# Designing a minibinder against the archaeal UPF0215 protein HA245_08725

Target sequence: MKSEIRIIGFDDCPFDKFNDKEVKIIGTIFRGGKSLDGVVSTIIAIDGIDATEKLSSLIQTTKFRPQLQAILLDGITMGGFNVIDIHVLAKTTNLPVIVVMRNLPDFQKIKNALTKLEMNDRFALMEKAGIPIKHNNIYFQCAAISKDEAKAILSLTTIHADIPEPIRIAHLIAAGITKGESSGDA

Starting binder sequence: MSSLYNFFMSDSKSPYANLEILSKEKDNEQFLKDLKELRRLREAGDREGIRKLKKEVEKRYKK

Structure prediction before any mutation:
Amino acid sequence: MKSEIRIIGFDDCPFDKFNDKEVKIIGTIFRGGKSLDGVVSTIIAIDGIDATEKLSSLIQTTKFRPQLQAILLDGITMGGFNVIDIHVLAKTTNLPVIVVMRNLPDFQKIKNALTKLEMNDRFALMEKAGIPIKHNNIYFQCAAISKDEAKAILSLTTIHADIPEPIRIAHLIAAGITKGESSGDA
Amino acid sequence: MSSLYNFFMSDSKSPYANLEILSKEKDNEQFLKDLKELRRLREAGDREGIRKLKKEVEKRYKK
Repeated sequence: MKSEIRIIGFDDCPFDKFNDKEVKIIGTIFRGGKSLDGVVSTIIAIDGIDATEKLSSLIQTTKFRPQLQAILLDGITMGGFNVIDIHVLAKTTNLPVIVVMRNLPDFQKIKNALTKLEMNDRFALMEKAGIPIKHNNIYFQCAAISKDEAKAILSLTTIHADIPEPIRIAHLIAAGITKGESSGDA
Repeated sequence: MSSLYNFFMSDSKSPYANLEILSKEKDNEQFLKDLKELRRLREAGDREGIRKLKKEVEKRYKK
């Protein structure tokens, strides 16, 4: 695997659950884990169903698209319960998708909660993403890529923290533009 | 403050932590009503309704 593989990483901005209807998603384009080549953004509906389509459209229309080789997501959800269908995202962009999480989710508890909220369709997308795989101090799910190749990308892009740089920097930008400065929480 | 208060009032970006909070709330019919009402009001663009609900949620869960 080339050390300069082009990766886009996404994280959503903080939002006010009462006053905001939409939230911005920040995407960062990296060469491996070392060089930030660009920043892109899009807007999704809080608790909506449009994150998959909005990310796909952003990726397909960005000037960086010809260079991109993989998509990294900070969790499978953006803007609250707006859950990404990683298989549809992979298909429509023709790019592998890797979802990163710090802790192994308790999917039974999540299923119970989403059932109470009448959001079983959202849980179905989480379940469709597959059983998370442990890699070092994180867990991941993937679409359109083998787990061994996904591990290689995660290792190549993880430099300064337990999470990949495209995600780490997207998080810092999201916090900075929303709150005026970044916090220490991911 | 309660975890339900923090669910509504925090700018949390950790959706799995929020979902785990929801899974711990047994027989919390009122919490589910509040959450469904918030989503309805946001969809409708009802700013006055949102303001009223925020006050009710704040009072209900701040303990």

All structures and binding changes described here are computed from modelled interfaces, not measured.

## E20->L and K26->L

Binder E20, in helix 2, and K26, in the following loop, have no stable target contacts. Replacing both with leucine is predicted to leave binding about the same, so the starting design stays. L20 makes no lasting contact either, while L26 lies against target N112 and A113 and hydrogen-bonds to K116 through its backbone. Binder K36 loses its salt bridge to target E118, which may offset the gain.

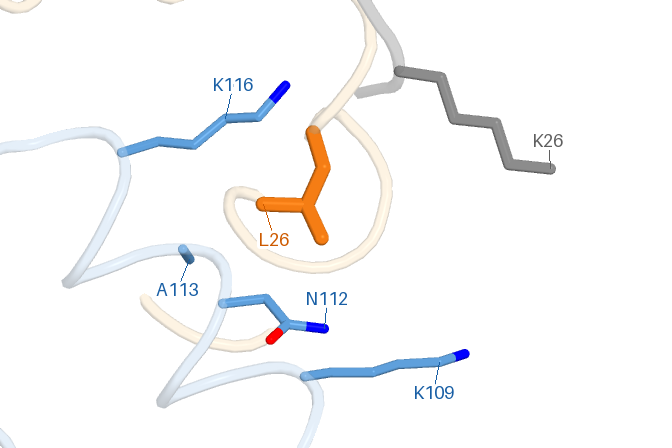
K26->L near target K109, N112, A113 and K116, with the old side chain gray, the new one orange and target residues blue. Each close-up shows one of several predicted models, with close polar atoms joined by dashes; the text counts only contacts that most of the models share.

## L35->H and K36->H

In binder helix 3, L35 rests on target L117 and K36 forms a salt bridge with target E118. Two histidines here are predicted to diminish binding, and are dropped. Both touch L117, and H36 also meets E118, but the salt bridge is gone. Histidine is more polar than leucine and usually uncharged, so either replacement could be the poorer match.

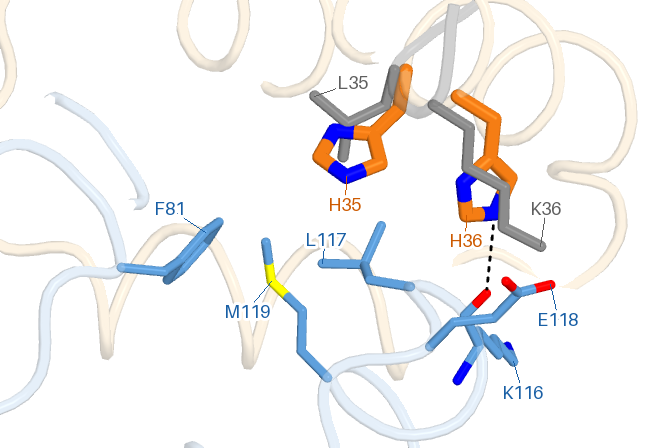
L35->H and K36->H beside target L117 and E118.

## P15->S

Binder P15, in helix 2, sits against target T77. Serine is predicted to boost binding, making this the best design so far. Its backbone hydrogen-bonds to target D12 and T77, its hydroxyl bonds to the backbone of D74 and T77, and it touches M78. Binder Y16 and S23 also gain bonds to the target backbone. Serine offers an amide hydrogen and a hydroxyl that proline lacks, which probably suits this polar site.

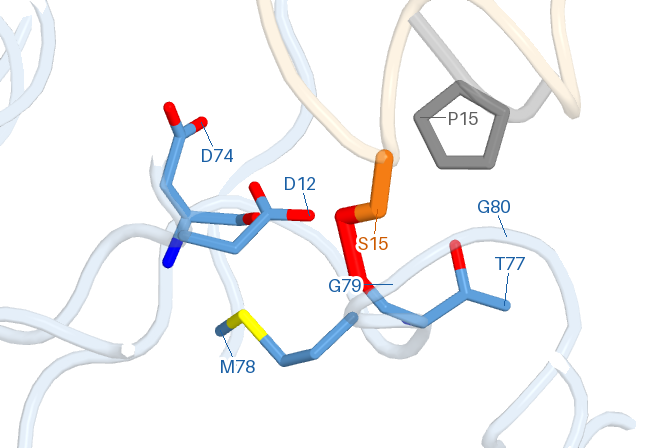
P15->S among target D12, D74, T77 and M78.

## L32->H and R42->Y

Binder L32 contacts target A113, K116 and L117. Further along helix 3, R42 pairs with target D47 and bonds to the backbone of K17. Together, the changes are predicted to diminish binding sharply, and S15 remains the only change kept. The variant cannot be placed reliably on the target. Losing a hydrophobic contact and a salt bridge at once is a plausible cause, though their shares are unknown.

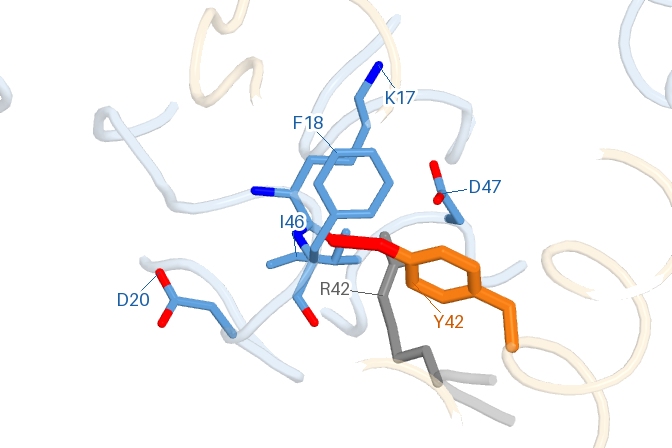
R42->Y near target K17, I46 and D47.

## I50->W

Binder I50, in helix 4, is one of several side chains around target F18. Tryptophan is predicted to diminish binding greatly and is discarded. No dependable bound arrangement emerges. The large indole ring probably crowds the space that F18 occupies.

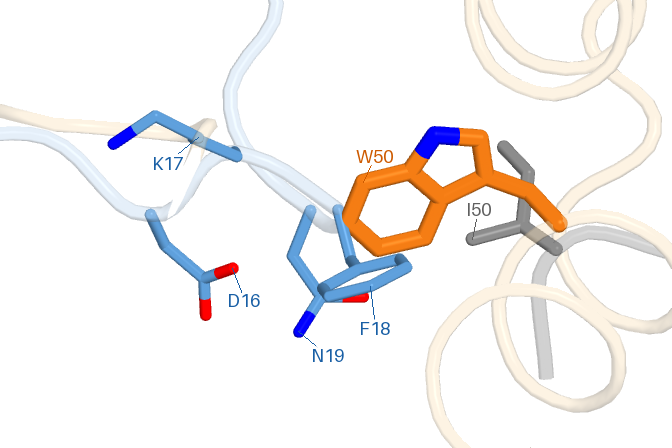
I50->W overlaid on the earlier design's pose, beside target K17 and F18.

## F7->R and E29->D

Binder F7, in helix 1, lies against target K17 and bonds to it through its backbone, while E29 in helix 3 pairs with target K116. The model predicts that these changes diminish binding, so neither is retained. D29 preserves the salt bridge, but R7 has no lasting target contact. That makes position 7 the likelier culprit, since arginine replaces an aromatic surface with a positive charge near a lysine.

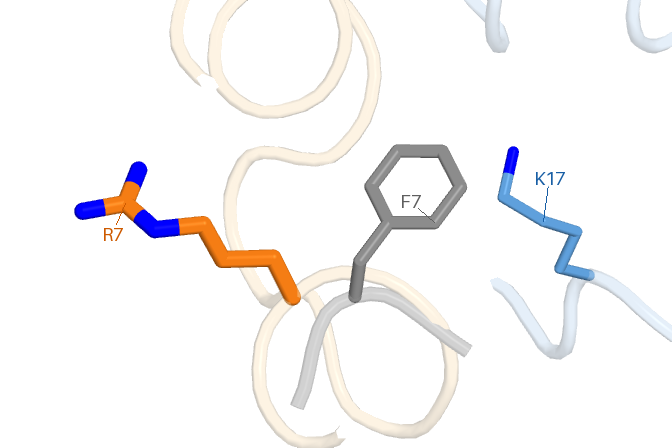
F7->R next to target K17.

## D11->G and S15->P

Binder loop residue D11 touches target P14, and S15 holds the hydrogen bonds around target T77. Glycine at 11 with proline back at 15 is predicted to make little difference to binding, so D11 and S15 stay. G11 only grazes the target. P15 contacts target D74 and G75 and keeps a backbone bond to T77. Serine's advantage may depend on its neighbours, or removing D11 may compensate for its loss.

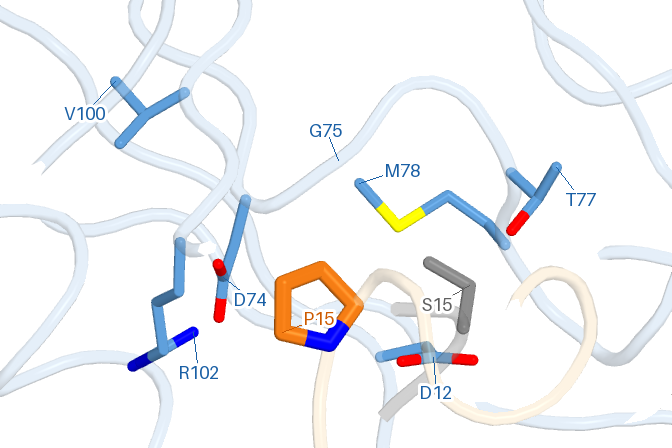
S15->P near target D74, G75 and T77.

## S15->F and R39->E

Binder S15 bonds to target D12, D74 and T77. R39, in helix 3, bonds to the backbone of target L117 and touches M119, though it sits near the like-charged R122. This pair is predicted to diminish binding and is set aside. The binder shifts, with F15 against target T77, G80, F81 and M126 and E39 left without a stable partner. The bulky ring may force the move, or glutamate may be unwelcome near target D47 and E118.

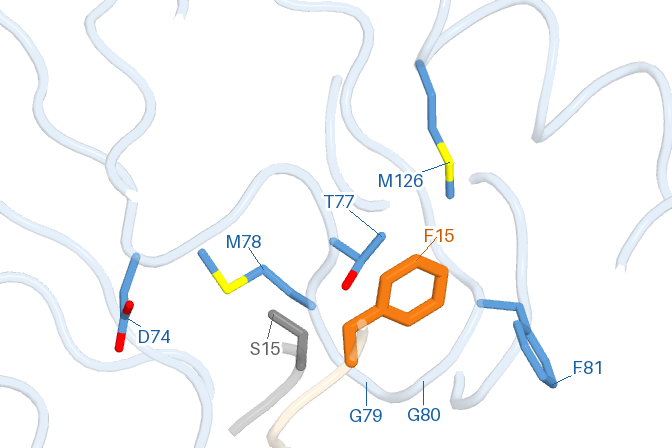
S15->F among target T77, G80, F81 and M126.

## L19->Q and K54->L

Binder L19, in helix 2, nestles against target T77, I110 and M126, and K54 in helix 4 flanks target F18. The variant is predicted to diminish binding severely and is not kept. Its position on the target is too uncertain to read contacts from. A polar amide probably fits L19's largely hydrophobic site poorly, but K54->L may contribute too.

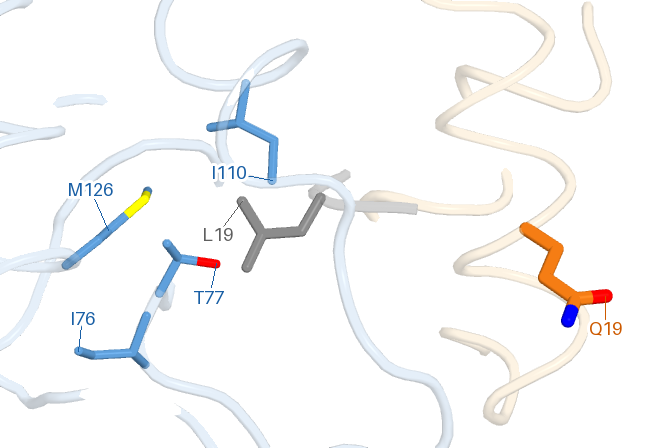
L19->Q overlaid on the earlier design's pose, near target T77, I110 and M126.

## D11->P and Y16->Q

Binder D11 touches target P14, while Y16 in helix 2 lies along target M101, R102 and N103 and bonds to the N103 backbone. These changes are predicted to boost binding, and both join S15 in the best design so far. Q16 keeps the N103 bond, and P11 just brushes target P14 and F15. Contacts are lost overall, so they do not explain the gain. Proline may stiffen the binder's loop.

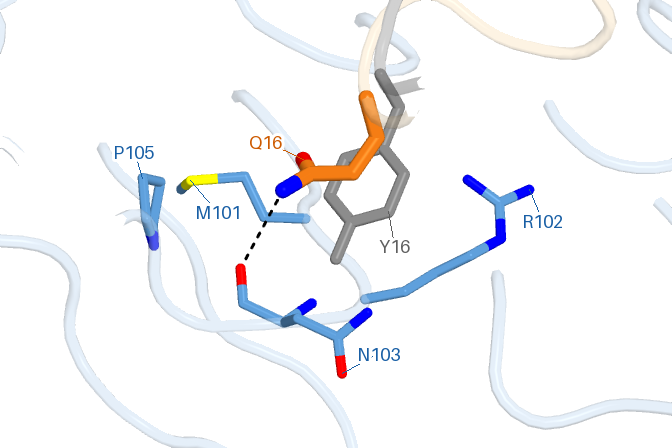
Y16->Q beside target M101, R102 and N103.

## K54->L

Binder K54, which lies against target F18, now changes alone. Leucine is predicted to diminish binding, so lysine stays. L54 still touches F18, and the contacts give no clear cause. Lysine's long chain with a charged tip may suit this spot better than a branched hydrophobe. The drop is milder than with L19->Q included, suggesting that glutamine added harm, although the backgrounds differ.

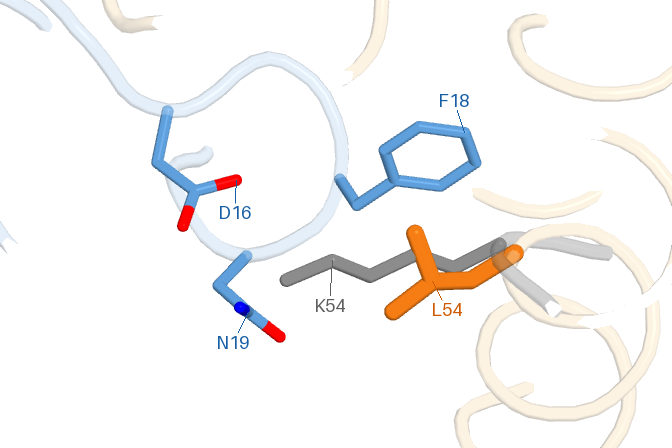
K54->L beside target F18 and N19.

## Q16->Y

Binder Q16 bonds to the backbone of target N103. Restoring tyrosine while keeping P11 is predicted to diminish binding, and Q16 is retained. Y16 contacts target G75 and M101 and bonds to the backbone of R102 instead. This isolates a preference for glutamine in this background, perhaps because its slim, flexible side chain meets the target loop more easily.

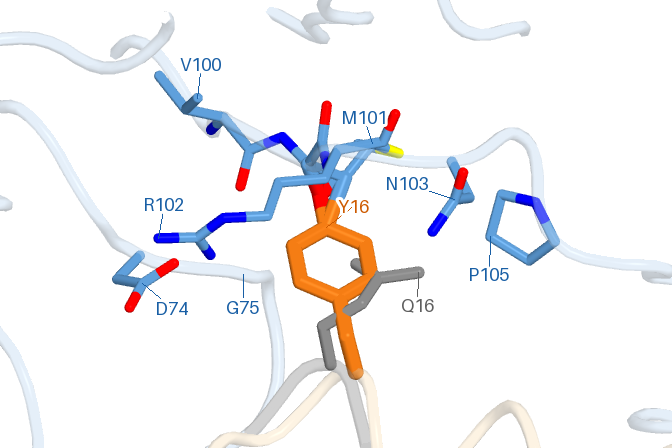
Q16->Y near target G75, M101, R102 and N103.

## E25->Q and L38->Y

Binder E25, in helix 2, has no stable target partner, whereas L38 in helix 3 sits against target K17 and F18. The changes are predicted to diminish binding greatly, and both are dropped. Q25 only skims target K109. Y38 keeps both contacts and adds a bond to the K17 backbone, but binder S15 and Q16 lose their bonds to the backbone of target T77 and N103. The larger ring may nudge the binder out of register.

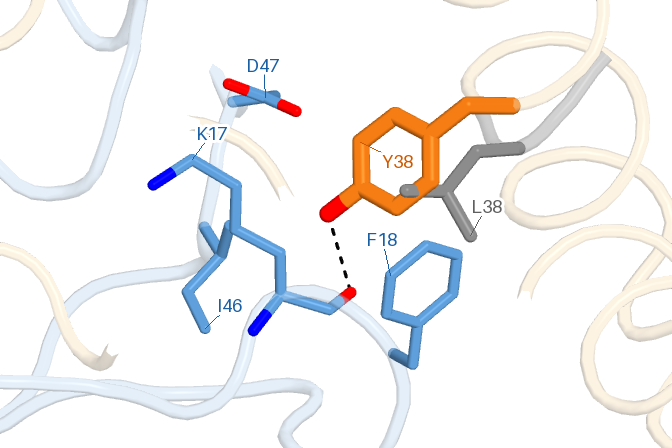
L38->Y beside target K17 and F18.

## K26->S and R39->L

Binder K26 has no lasting target contact, while R39 touches target D47 and M119 and bonds to the backbone of L117. This pair is predicted to boost binding greatly, and both changes enter the best design so far. S26 meets target K109 and bonds to K116 through its backbone. L39 still touches D47 and M119, and binder L35 gains target F81.

Removing positive charges near target K109, K116 and R122 may relieve repulsion, and leucine suits a methionine neighbour. Neither change can be credited alone. L26 made the same K116 bond without a net benefit, so that bond is probably not the whole explanation.

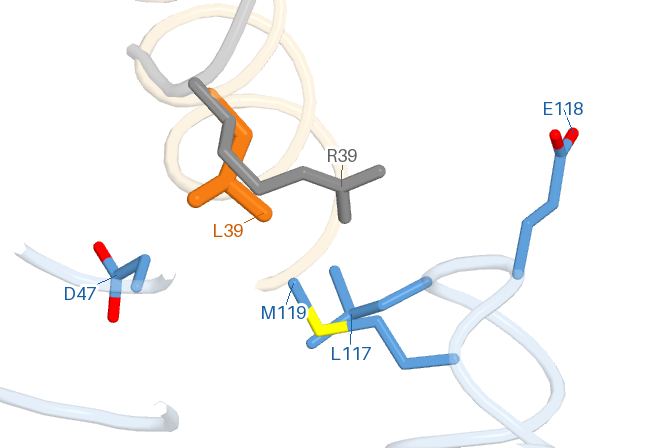
R39->L near target D47, L117 and M119.

## N18->M and I50->L

Binder N18, in helix 2, only grazes target K17 and G80, and I50 contacts target F18. Predicted binding is essentially unchanged, so neither change is adopted. M18 reaches target T77, G80 and F81, while L50 draws back from F18. A gain at one site could be masking a loss at the other.

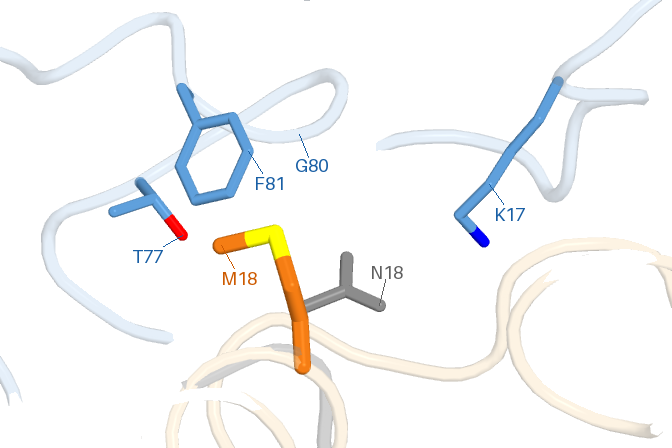
N18->M near target T77, G80 and F81.

## N18->M

Here the lightly engaged binder N18 changes while I50 stays. Methionine is again predicted to leave binding about level, and N18 is kept. M18 makes the same new contacts, but binder R42 loses its hold on target I46, possibly cancelling them. The comparison also suggests that leucine, unlike tryptophan, is tolerated at position 50.

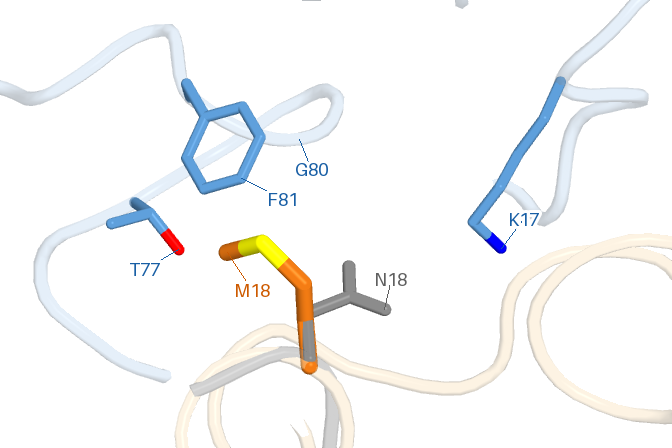
N18->M with target K17, T77, G80 and F81.

## S26->K and K54->V

Binder S26 engages target K109 and K116, and K54 flanks target F18. Together these changes are predicted to diminish binding sharply, and neither is carried forward. K26 loses the serine's contacts, while V54 still touches F18. Both may matter: lysine returns a positive charge near the target's lysines, and valine, like leucine before it, puts a shorter hydrophobe at 54.

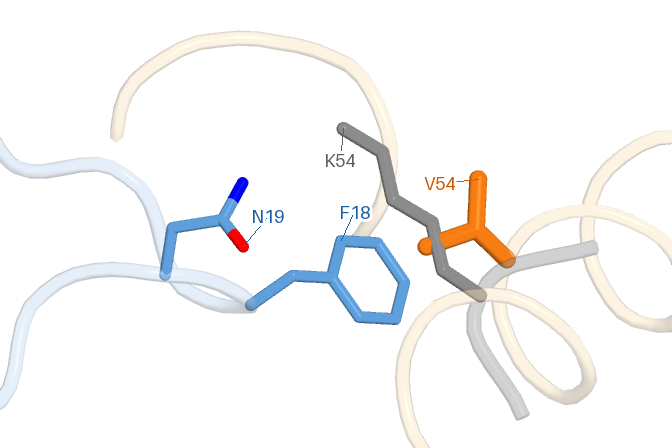
K54->V beside target F18 and N19.

## The final design

The best design overall carries D11->P, P15->S, Y16->Q, K26->S and R39->L. It is predicted to bind far better than the starting design, with a confidently modelled interface.

Final binder sequence: MSSLYNFFMSPSKSSQANLEILSKESDNEQFLKDLKELLRLREAGDREGIRKLKKEVEKRYKK

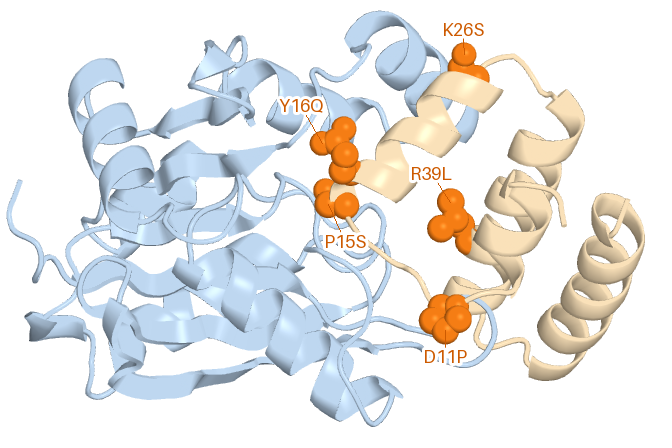
The final complex, with the target pale blue, the binder pale orange and side chains that differ from the start as orange spheres.

## What the predictions favor for this target

The predictions favor a close-fitting cradle for target F18, built from binder F8, L38, I50, L53, K54 and V57, with F7 against the neighbouring K17. Medium aliphatic side chains suit 38 and 50, and lysine suits 54. Binder L19, L22, L32, L35 and L39 supply a second hydrophobic surface against target F81, I110, L114, L117 and M119.

Compact polar residues are favored along the target's loops, with binder S15 at T77 and Q16 near N103. Acidic binder D27 and E29 face target K116, while K36 and R42 pair with target E118 and D47. Serine at 26 with leucine at 39, replacing two basic residues, gives the largest predicted gain.

Avoid tryptophan at binder position 50, tyrosine at 16 and leucine at 54. Paired changes also argue, less certainly, against large rings at 15, 38 and 42, arginine at 7, and polar replacements for the leucines at 19, 32 and 35. Extra contacts alone, as with M18, need not improve predicted binding.